# Mutating a nanobody against the toxin RelE

The target was the bacterial toxin RelE, and the binder was a nanobody (VHH). All structures and binding effects described here were computed, not measured.

Target sequence: MYELILSPDAEKALSKLQRSDRKLFKQIASAIDQLAGDPFLGKPLVENLKGFHSYRVRDYRILYEIENKFLRVLILQIQHRKEVYR

Starting design: QVQLQESGGGLVQAGGSLRLSCAASGSTFRFSSAGWYRQAPGKEREQVAGIFFRSIIDYADSVKGRFTISRDNDTVYLQMNSLKPEDTAVYYCAATRGRFSLSFDGYDYWGQGTQVTVSS

Predicted structure:
């Protein structure tokens, strides 16, 4: 089980989401807890984002980094995905 | 081993207020997320409020606008205003480290509970 660390940006996004769409907030928070159990569920990113991972929840993505030496998952950003890039 | 201890429960008239406190034993313990749960007789335990990491807060619909969760270092509070008889329950403090914990089975530490009784 990995320890979760949330960036200030991720906390701000989740607080905003909790106020605007509580059901989706719960879905994303549940996904974040799943990543603490298995952080390799998300897709590793490449090129200028090498070393980071992405996990999809509905129209949102969770950008995160795995600190395997310390058994920590750093939740960096939670952002709406644009439909045009499917 | 960390133990949580609730205080501040009691009997209060409808429309009144109570402030619950929850402290962890072992003064160096730091939790990432904490919450208040309640259980009335014949009902299932339900979340009342959660405070997650530094600033993410969530309330049950039945208490929004009346209850306020807060934290001060290793102490968690629940300010309960405009109390109703329906708020009568045993209130439990829960905490965890390194998790969101949106359900009661995601919390690692629990208090013994404090009775809140709201008379009409």
């Amino acid at each position: 089980m990995y320890e979760l660390i949330l960036s200030p940006d991720a906390e701000k996004a989740l607080s905003k989401l909790q106020r605007s769409d509580r059901k989706l907030f719960k879905q994303i928070a549940s996904a974040i807890d799943q990543l603490a159990g298995d952080p390799f569920l998300g897709k590793p990113l490449v090129e200028n984002l090498k070393g980071f991972h992405s996990y999809r929840v509905r129209d949102y993505r969770i950008l995160y980094e795995i600190e395997n030496k310390f058994l920590r998952v750093l939740i960096l950003q939670i952002q709406h995905r644009k439909e045009v890039y499917r | 081993q960390v133990q949580l201890q609730e205080s501040g429960g009691g009997l209060v008239q409808a429309g009144g207020s109570l402030r619950l406190s929850c402290a962890a034993s072992g003064s160096t313990f730091r939790f990432s997320s904490a919450g208040w749960y309640r259980q009335a007789p014949g009902k299932e335990r339900e979340q009342v409020a959660g405070i997650f990491f530094r600033s993410i807060i969530d309330y049950a619909d039945s208490v929004k606008g009346r209850f306020t969760i807060s934290r001060d270092n290793d102490t968690v509070y629940l300010q309960m205003n405009s109390l109703k008889p329906e708020d009568t329950a045993v209130y439990y403090c829960a905490a965890t480290r390194g998790r969101f914990s949106l359900s009661f089975d995601g919390y690692d530490y629990w208090g013994q509970g404090t009775q809140v009784t709201v008379s009409s």

Residues are numbered sequentially along each chain, without an antibody numbering scheme, and every mutation belongs to the binder.

The starting design lay across a strand and a helical face of RelE. In CDR2, Phe53 packed against the target's Leu4 and Leu6, and Ile56 against its Glu11, Leu14 and Phe25. The binder's Arg54 and Ser55 engaged Glu11, while its Asp58 and Asp61 formed salt bridges with the target's Arg22. In CDR3, Gly98 made a backbone-to-backbone hydrogen bond with the target's Leu4, and Phe100 covered a hydrophobic patch of Leu6, Leu14, Phe25, Ala29 and Ile32.

## Trial 1: R54S+F100I+L102P

With R54S+F100I+L102P, binding was predicted to be better than in the starting design. Ser54 gave up arginine's salt bridge but hydrogen-bonded to the target's Glu11. Ile100 lost the target's Leu14 and Phe25 and reached Leu4, while Pro102 added Phe25 and Ser30 to leucine's contacts with Lys26 and Ala29. Smaller side chains and a stiffening proline may have seated the loops better, though no mutation was isolated. This variant became the running best.

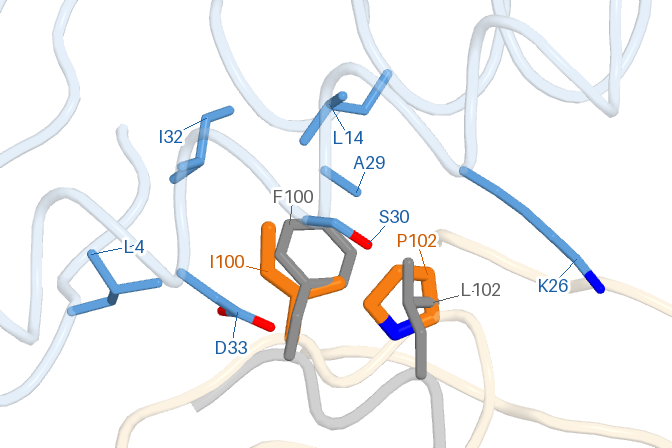
F100I and L102P near the target's Leu4, Lys26, Ala29 and Ile32, with old side chains gray, new ones orange and target residues blue. Dashes in these pictures mark polar contacts in a single prediction; some don't hold up in repeat predictions, and the text doesn't count them.

## Trial 2: R99G+S103A

One would expect the R99G+S103A variant to bind much more weakly than the running best. Arg99 had rested against the target's Asp33, and Ser103 had only grazed Lys26. The variant could not be placed reliably on RelE. Glycine may have loosened CDR3 while removing a positive charge near an acidic residue.

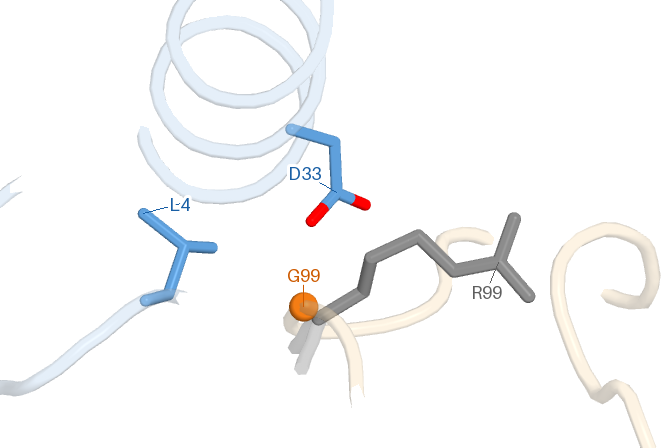
R99G beside the target's Leu4 and Asp33.

## Trial 3: I56R+G98Y

The predicted effect of I56R+G98Y on binding was severely detrimental, and no dependable complex emerged. Arginine put a charge where Ile56 had packed against the target's Leu14 and Phe25. Tyrosine added bulk where Gly98 had paired with the backbone of the target's Leu4. Either could have disrupted the fit.

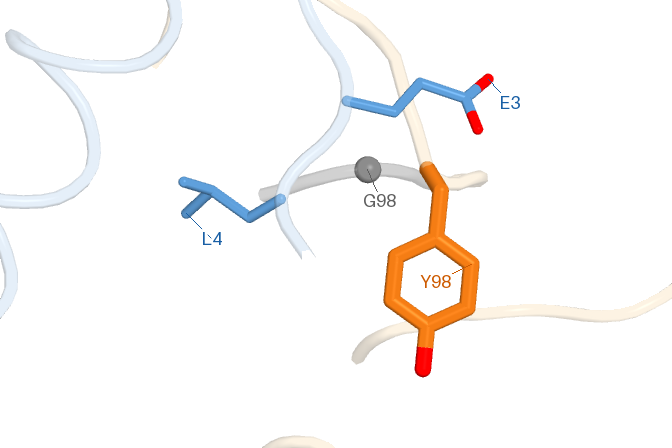
G98Y near the target's Glu3 and Leu4, with the variant overlaid on the earlier design's pose.

## Trial 4: F52L+F53Y+S54M

Introduced into the running best, F52L+F53Y+S54M was a major setback for predicted binding. Leu52 still touched the target's Phe25, and Tyr53 gained hydrogen bonds to the backbone of Leu4 and Leu6. Met54, however, made no lasting contact, and the binder's Ser55 lost its backbone bonds to the target's Glu11 and Ser15. Weakening this polar network plausibly outweighed what tyrosine added.

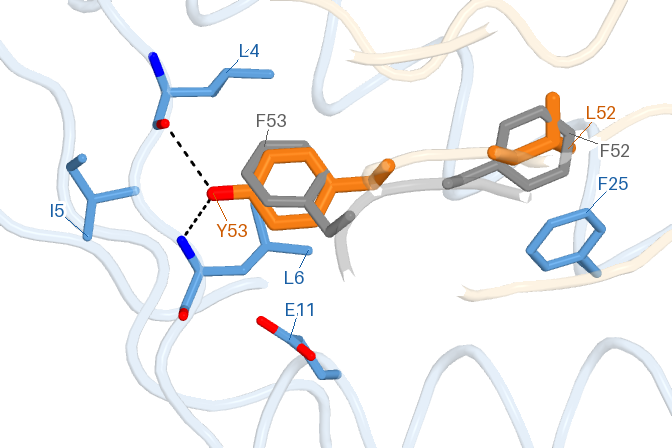
F53Y and F52L with the target's Leu4, Leu6, Glu11 and Phe25.

## Trial 5: F53M+D58E+Y59Q+I100L

F53M+D58E+Y59Q+I100L was predicted to reduce affinity sharply, leaving the binding position uncertain. Phe53 and Ile100 had shared the target's Leu4 and Leu6, Asp58 had bridged to its Arg22 and Lys26, and Tyr59's backbone had bonded to Arg22. The replacements largely preserved hydrophobicity and charge, which suggests that shape and reach mattered too.

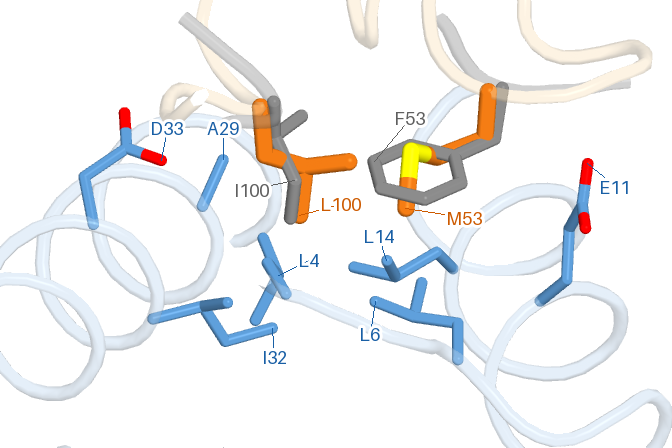
I100L and F53M among the target's Leu4, Leu6, Leu14 and Ile32.

## Trial 6: F53G+I56V+G98N

With F53G+I56V+G98N in place, predicted binding fell steeply. Gly53 had no ring to cover the target's Leu4 and Leu6, and the shorter Val56 kept Phe25 and reached Gln18 but lost Glu11 and Leu14. Asn98 touched the target's Met1, while the backbone bond to Leu4 passed to the binder's Arg97. The modelled loop had apparently slipped along the strand.

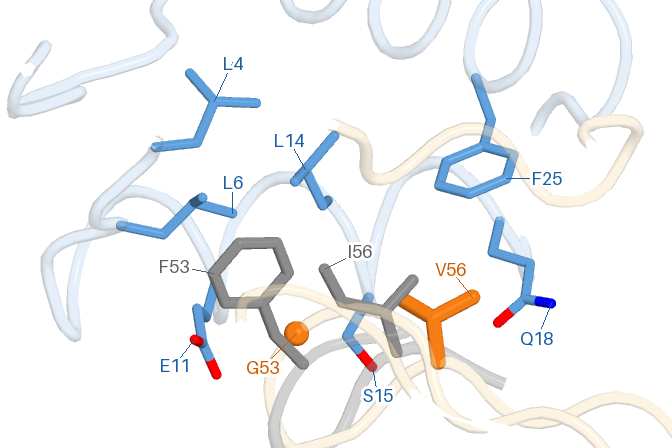
I56V and F53G with the target's Leu4, Leu6, Leu14 and Phe25.

## Trial 7: Y59T+S101W

If Y59T+S101W was introduced, binding was likely to be far poorer. Both original residues had bonded through their backbones, Tyr59 to the target's Arg22 and Ser101 to its Asp33. Such bonds can survive a side-chain swap, yet no convincing arrangement was found. Tryptophan may have been too large for this turn of CDR3.

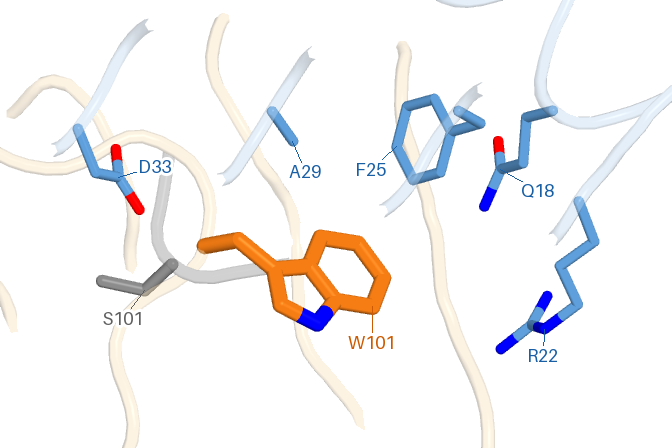
S101W near the target's Phe25, Ala29 and Asp33.

## Trial 8: D58L+G98N

One would expect the D58L+G98N variant to bind far less tightly than the running best. Leucine could not reproduce Asp58's salt bridges with the target's Arg22 and Lys26, or its hydrogen bond to Gln18. Asparagine again replaced the glycine paired with the target's Leu4. The modelled complex was too uncertain to show which mattered.

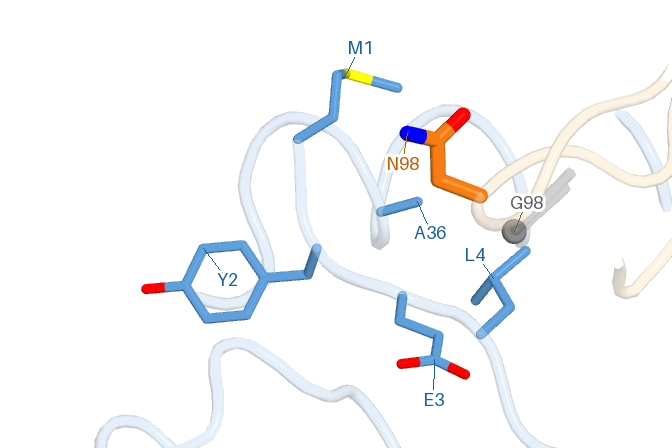
G98N beside the target's Met1, Glu3 and Leu4.

## Trial 9: F52Q+S103D

The computed effect of F52Q+S103D on binding was favorable. Gln52 kept only a glancing contact with the target's Phe25, but the binder's Phe104 now packed against that ring and Gln18. Asp103 turned serine's faint contact with the target's Lys26 into a salt bridge, as Asp58 lost its own bridge to that lysine. An acid suits this basic patch, although its contribution was not tested alone. The variant became the running best.

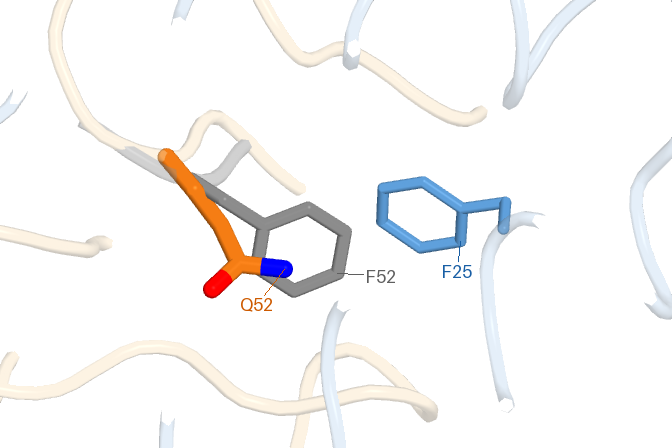
F52Q next to the target's Phe25.

## Trial 10: I56K+D58Y+G98A+I100F

Introduced together, I56K+D58Y+G98A+I100F was a severe setback for predicted binding, with no trustworthy placement on RelE. Lys56 brought a charge to the target's Leu14 and Phe25, and Tyr58 removed the acid paired with Arg22. Ala98 and Phe100 enlarged residues that had both contacted the target's Leu4. Their separate effects could not be untangled.

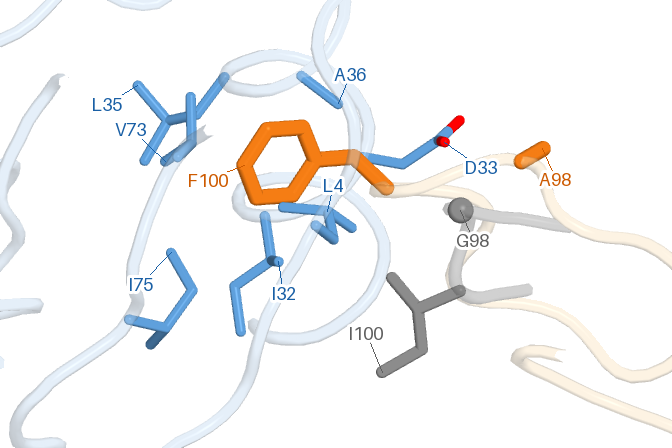
I100F and G98A near the target's Leu4, Ile32 and Asp33, with the variant superimposed on the earlier design's pose.

## Trial 11: I56L+R99Q+I100V

I56L+R99Q+I100V was predicted to lower affinity greatly relative to the running best. Ile56 had fitted against the target's Leu14, Ser15 and Phe25, and Ile100 against Leu4, Ala29, Ile32 and Asp33, while Arg99 had made only marginal contact. Although the swaps were chemically mild, the complex was poorly defined. Reshaping both isoleucines may have spoiled a close fit.

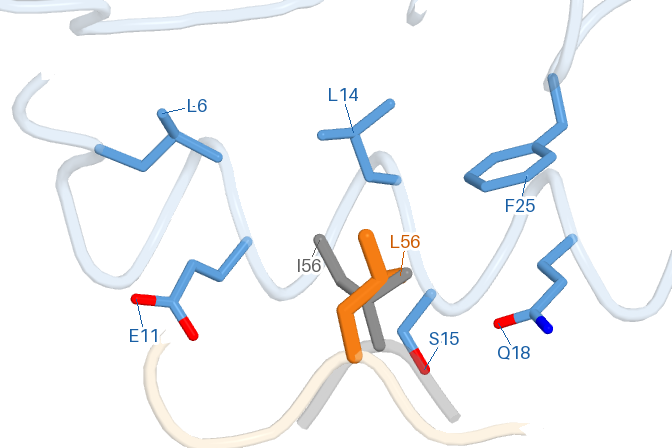
I56L among the target's Leu14, Ser15 and Phe25.

## Trial 12: F53Y+I100L+P102L+D103L

With F53Y+I100L+P102L+D103L in place, predicted binding dropped heavily. Tyr53 hydrogen-bonded to the backbone of the target's Leu4, but CDR3 rearranged. Leu100 moved out to the target's Met1 and Glu3, and Leu102 took over its contacts with Ala29 and Ile32. Leu103 touched Ala29, and the Lys26 salt bridge disappeared. Extra leucines seemingly encouraged a different, poorer fit.

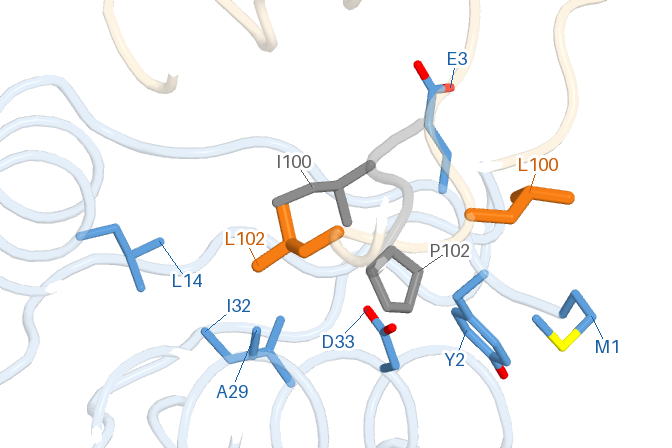
I100L and P102L with the target's Met1, Glu3, Ala29 and Ile32, the old binder overlaid on the new pose.

## Trial 13: Q52Y+S101A

With Q52Y+S101A, binding was likely to be comparable to that of the running best. Tyr52 restored packing on the target's Phe25, and Ala101 made a backbone bond to Asp33 where serine had merely brushed Phe25. The binder's Gln47 also gained hydrogen bonds to the target's Arg22 and Lys26. Lost packing by Phe53, Ile56 and Ile100 may have offset these gains. The pair was not carried forward.

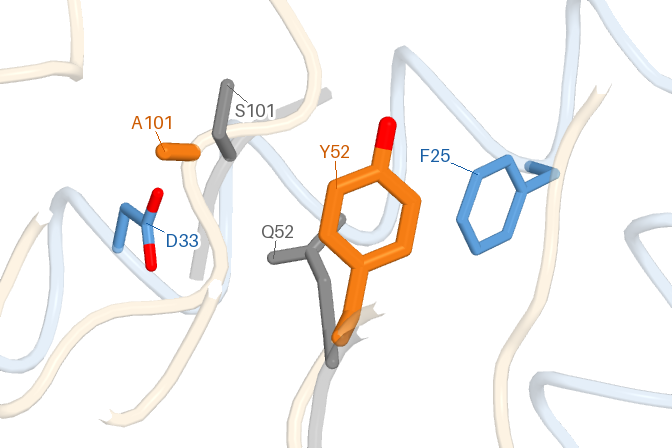
Q52Y and S101A with the target's Phe25 and Asp33.

## Trial 14: T28L+S54R+I100F+P102A

One would expect the T28L+S54R+I100F+P102A variant to bind more weakly than the running best. Binder position 28 stayed clear of the interface. Arg54 recovered its salt bridge with the target's Glu11, and Phe100 reached Leu6 and Leu14 again. However, Ala102 lacked proline's contacts with the target's Ala29 and Ser30, and Gly98 lost its bond to Leu4. As in trial 1, the set with larger residues at 54 and 100 and no proline fared worse.

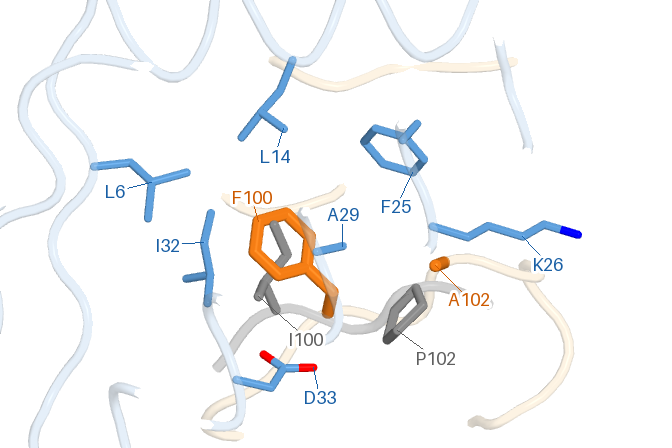
I100F and P102A near the target's Leu6, Leu14, Lys26 and Ala29.

## Trial 15: I56V+R99Y+S101A+P102V

The predicted effect of I56V+R99Y+S101A+P102V was strongly detrimental, and the model offered no reliable binding position. Valine shortened the side chain facing the target's Leu14 and replaced the proline lying against Lys26, Ala29 and Ser30. Arg99 and Ser101 had touched RelE only lightly. Because Ala101 was tolerated in trial 13, the other mutations were likelier causes.

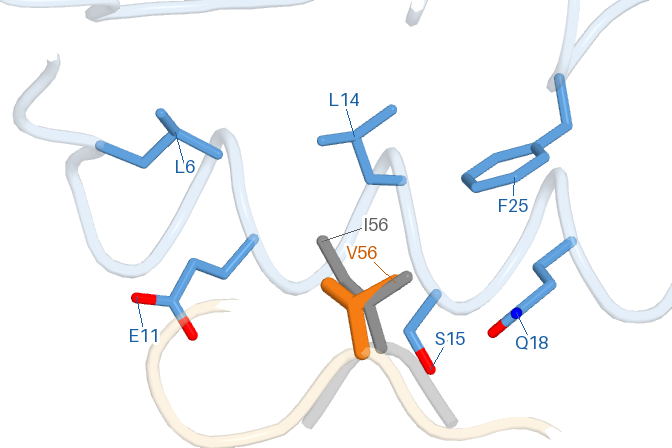
I56V beside the target's Leu14, Ser15 and Phe25.

## Trial 16: S54Y+S55D+D58S+G98D

Introduced into this binder, S54Y+S55D+D58S+G98D was a large setback for predicted binding. Both serines had hydrogen-bonded to the target's Glu11, which tyrosine could crowd and aspartate repel. Ser58 gave up the charge paired with the target's Arg22, and Asp98 replaced the glycine against Leu4. No credible complex was obtained to check these explanations.

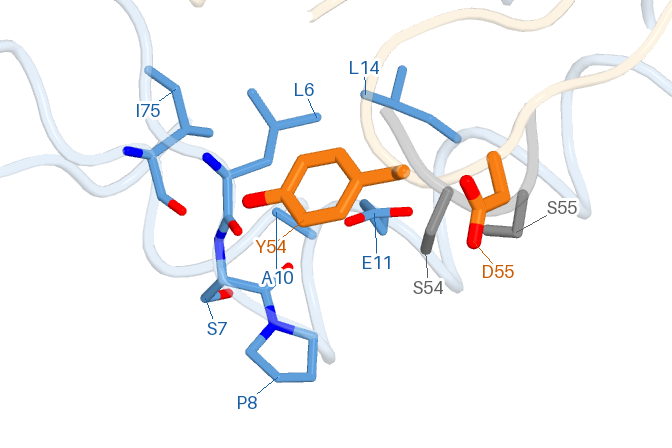
S54Y and S55D near the target's Leu6, Glu11 and Leu14, with the variant placed on the earlier design's pose.

## Trial 17: Q52Y+T96V+S101A+F104E

Q52Y+T96V+S101A+F104E was predicted to enhance affinity over the running best. As in trial 13, Tyr52 packed on the target's Phe25 and Ala101 bonded to Asp33. That pair alone had been neutral, pointing to T96V, F104E or both in this setting. Yet neither Val96 nor Glu104 held a contact with RelE, and Phe104's packing on the target's Gln18 and Phe25 was gone. Contacts therefore did not explain the gain, though loop shape or overall charge might. This variant became the running best.

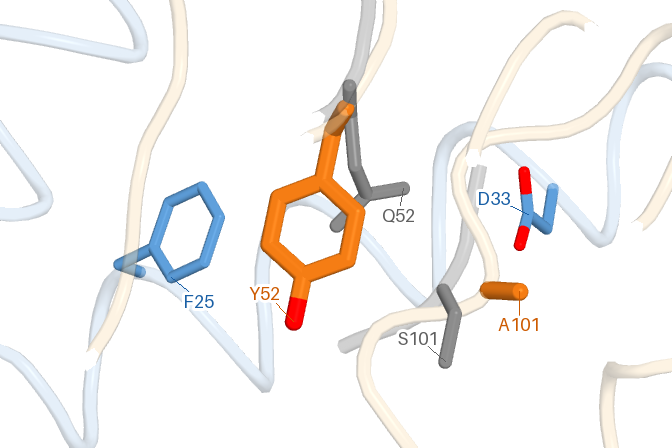
Q52Y and S101A shown against the target's Phe25 and Asp33.

## Trial 18: F53P+Y59D+G98D

With F53P+Y59D+G98D in place, predicted binding fell sharply, and the binder's position was unresolved. Proline removed the ring covering the target's Leu4 and Leu6 and may have distorted CDR2. Asp98 introduced a charge at the backbone pairing with Leu4. Tyr59 had only skimmed the target's Gln18 and Arg22.

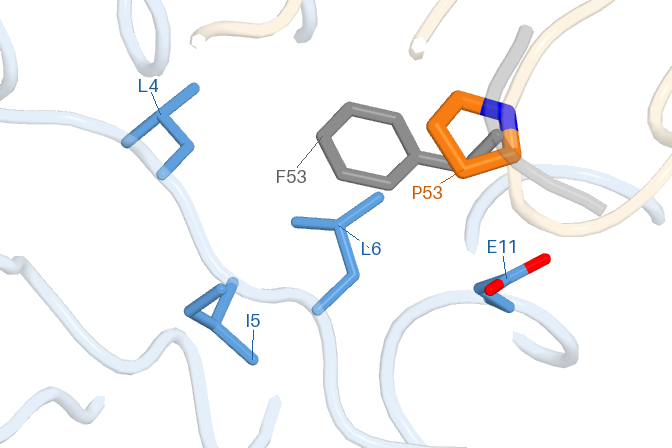
F53P near the target's Leu4, Leu6 and Glu11, with the variant overlaid on the earlier design's pose.

## The final design and what RelE wants from a binder

The best design overall came from trial 17 and carried F52Y+R54S+T96V+F100I+S101A+L102P+S103D+F104E relative to the start. It was predicted to bind far better than the starting design, with a confidently modelled interface.

Final design: QVQLQESGGGLVQAGGSLRLSCAASGSTFRFSSAGWYRQAPGKEREQVAGIYFSSIIDYADSVKGRFTISRDNDTVYLQMNSLKPEDTAVYYCAAVRGRIAPDEDGYDYWGQGTQVTVSS

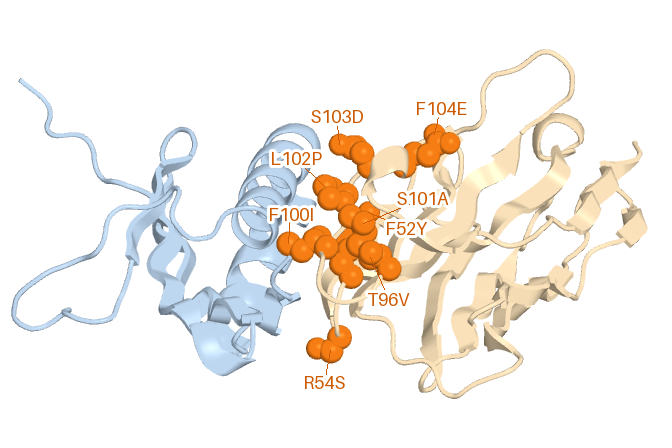
The whole final complex, with the target pale blue, the binder pale orange and side chains that differ from the start as orange spheres.

The predictions favored a closely fitted hydrophobic center. The binder's Phe53 covered the target's Leu4 and Leu6, Ile56 met Leu14 and Phe25, and Ile100 lay against Leu6, Ala29 and Ile32. Pro102 rested on the helix at the target's Lys26, Ala29 and Ser30, while Gly98 paired with the strand at Leu4.

Around that center, they favored small hydroxyl side chains at binder positions 54 and 55 for the target's Glu11, and aspartates at 58 and 103 for the basic patch of Arg22 and Lys26. Position 52 accepted an aromatic ring or glutamine, and position 101 accepted serine or alanine.

The predictions argued against replacing the binder's Phe53, Ile56, Asp58, Tyr59, Gly98 or Arg99, since every variant that did so fared much worse, even with similar side chains. Added bulk at 54, 100 or 101 also accompanied losses. Mutations always came in groups, so these preferences are inferences from combinations and do not establish the effect of any single residue.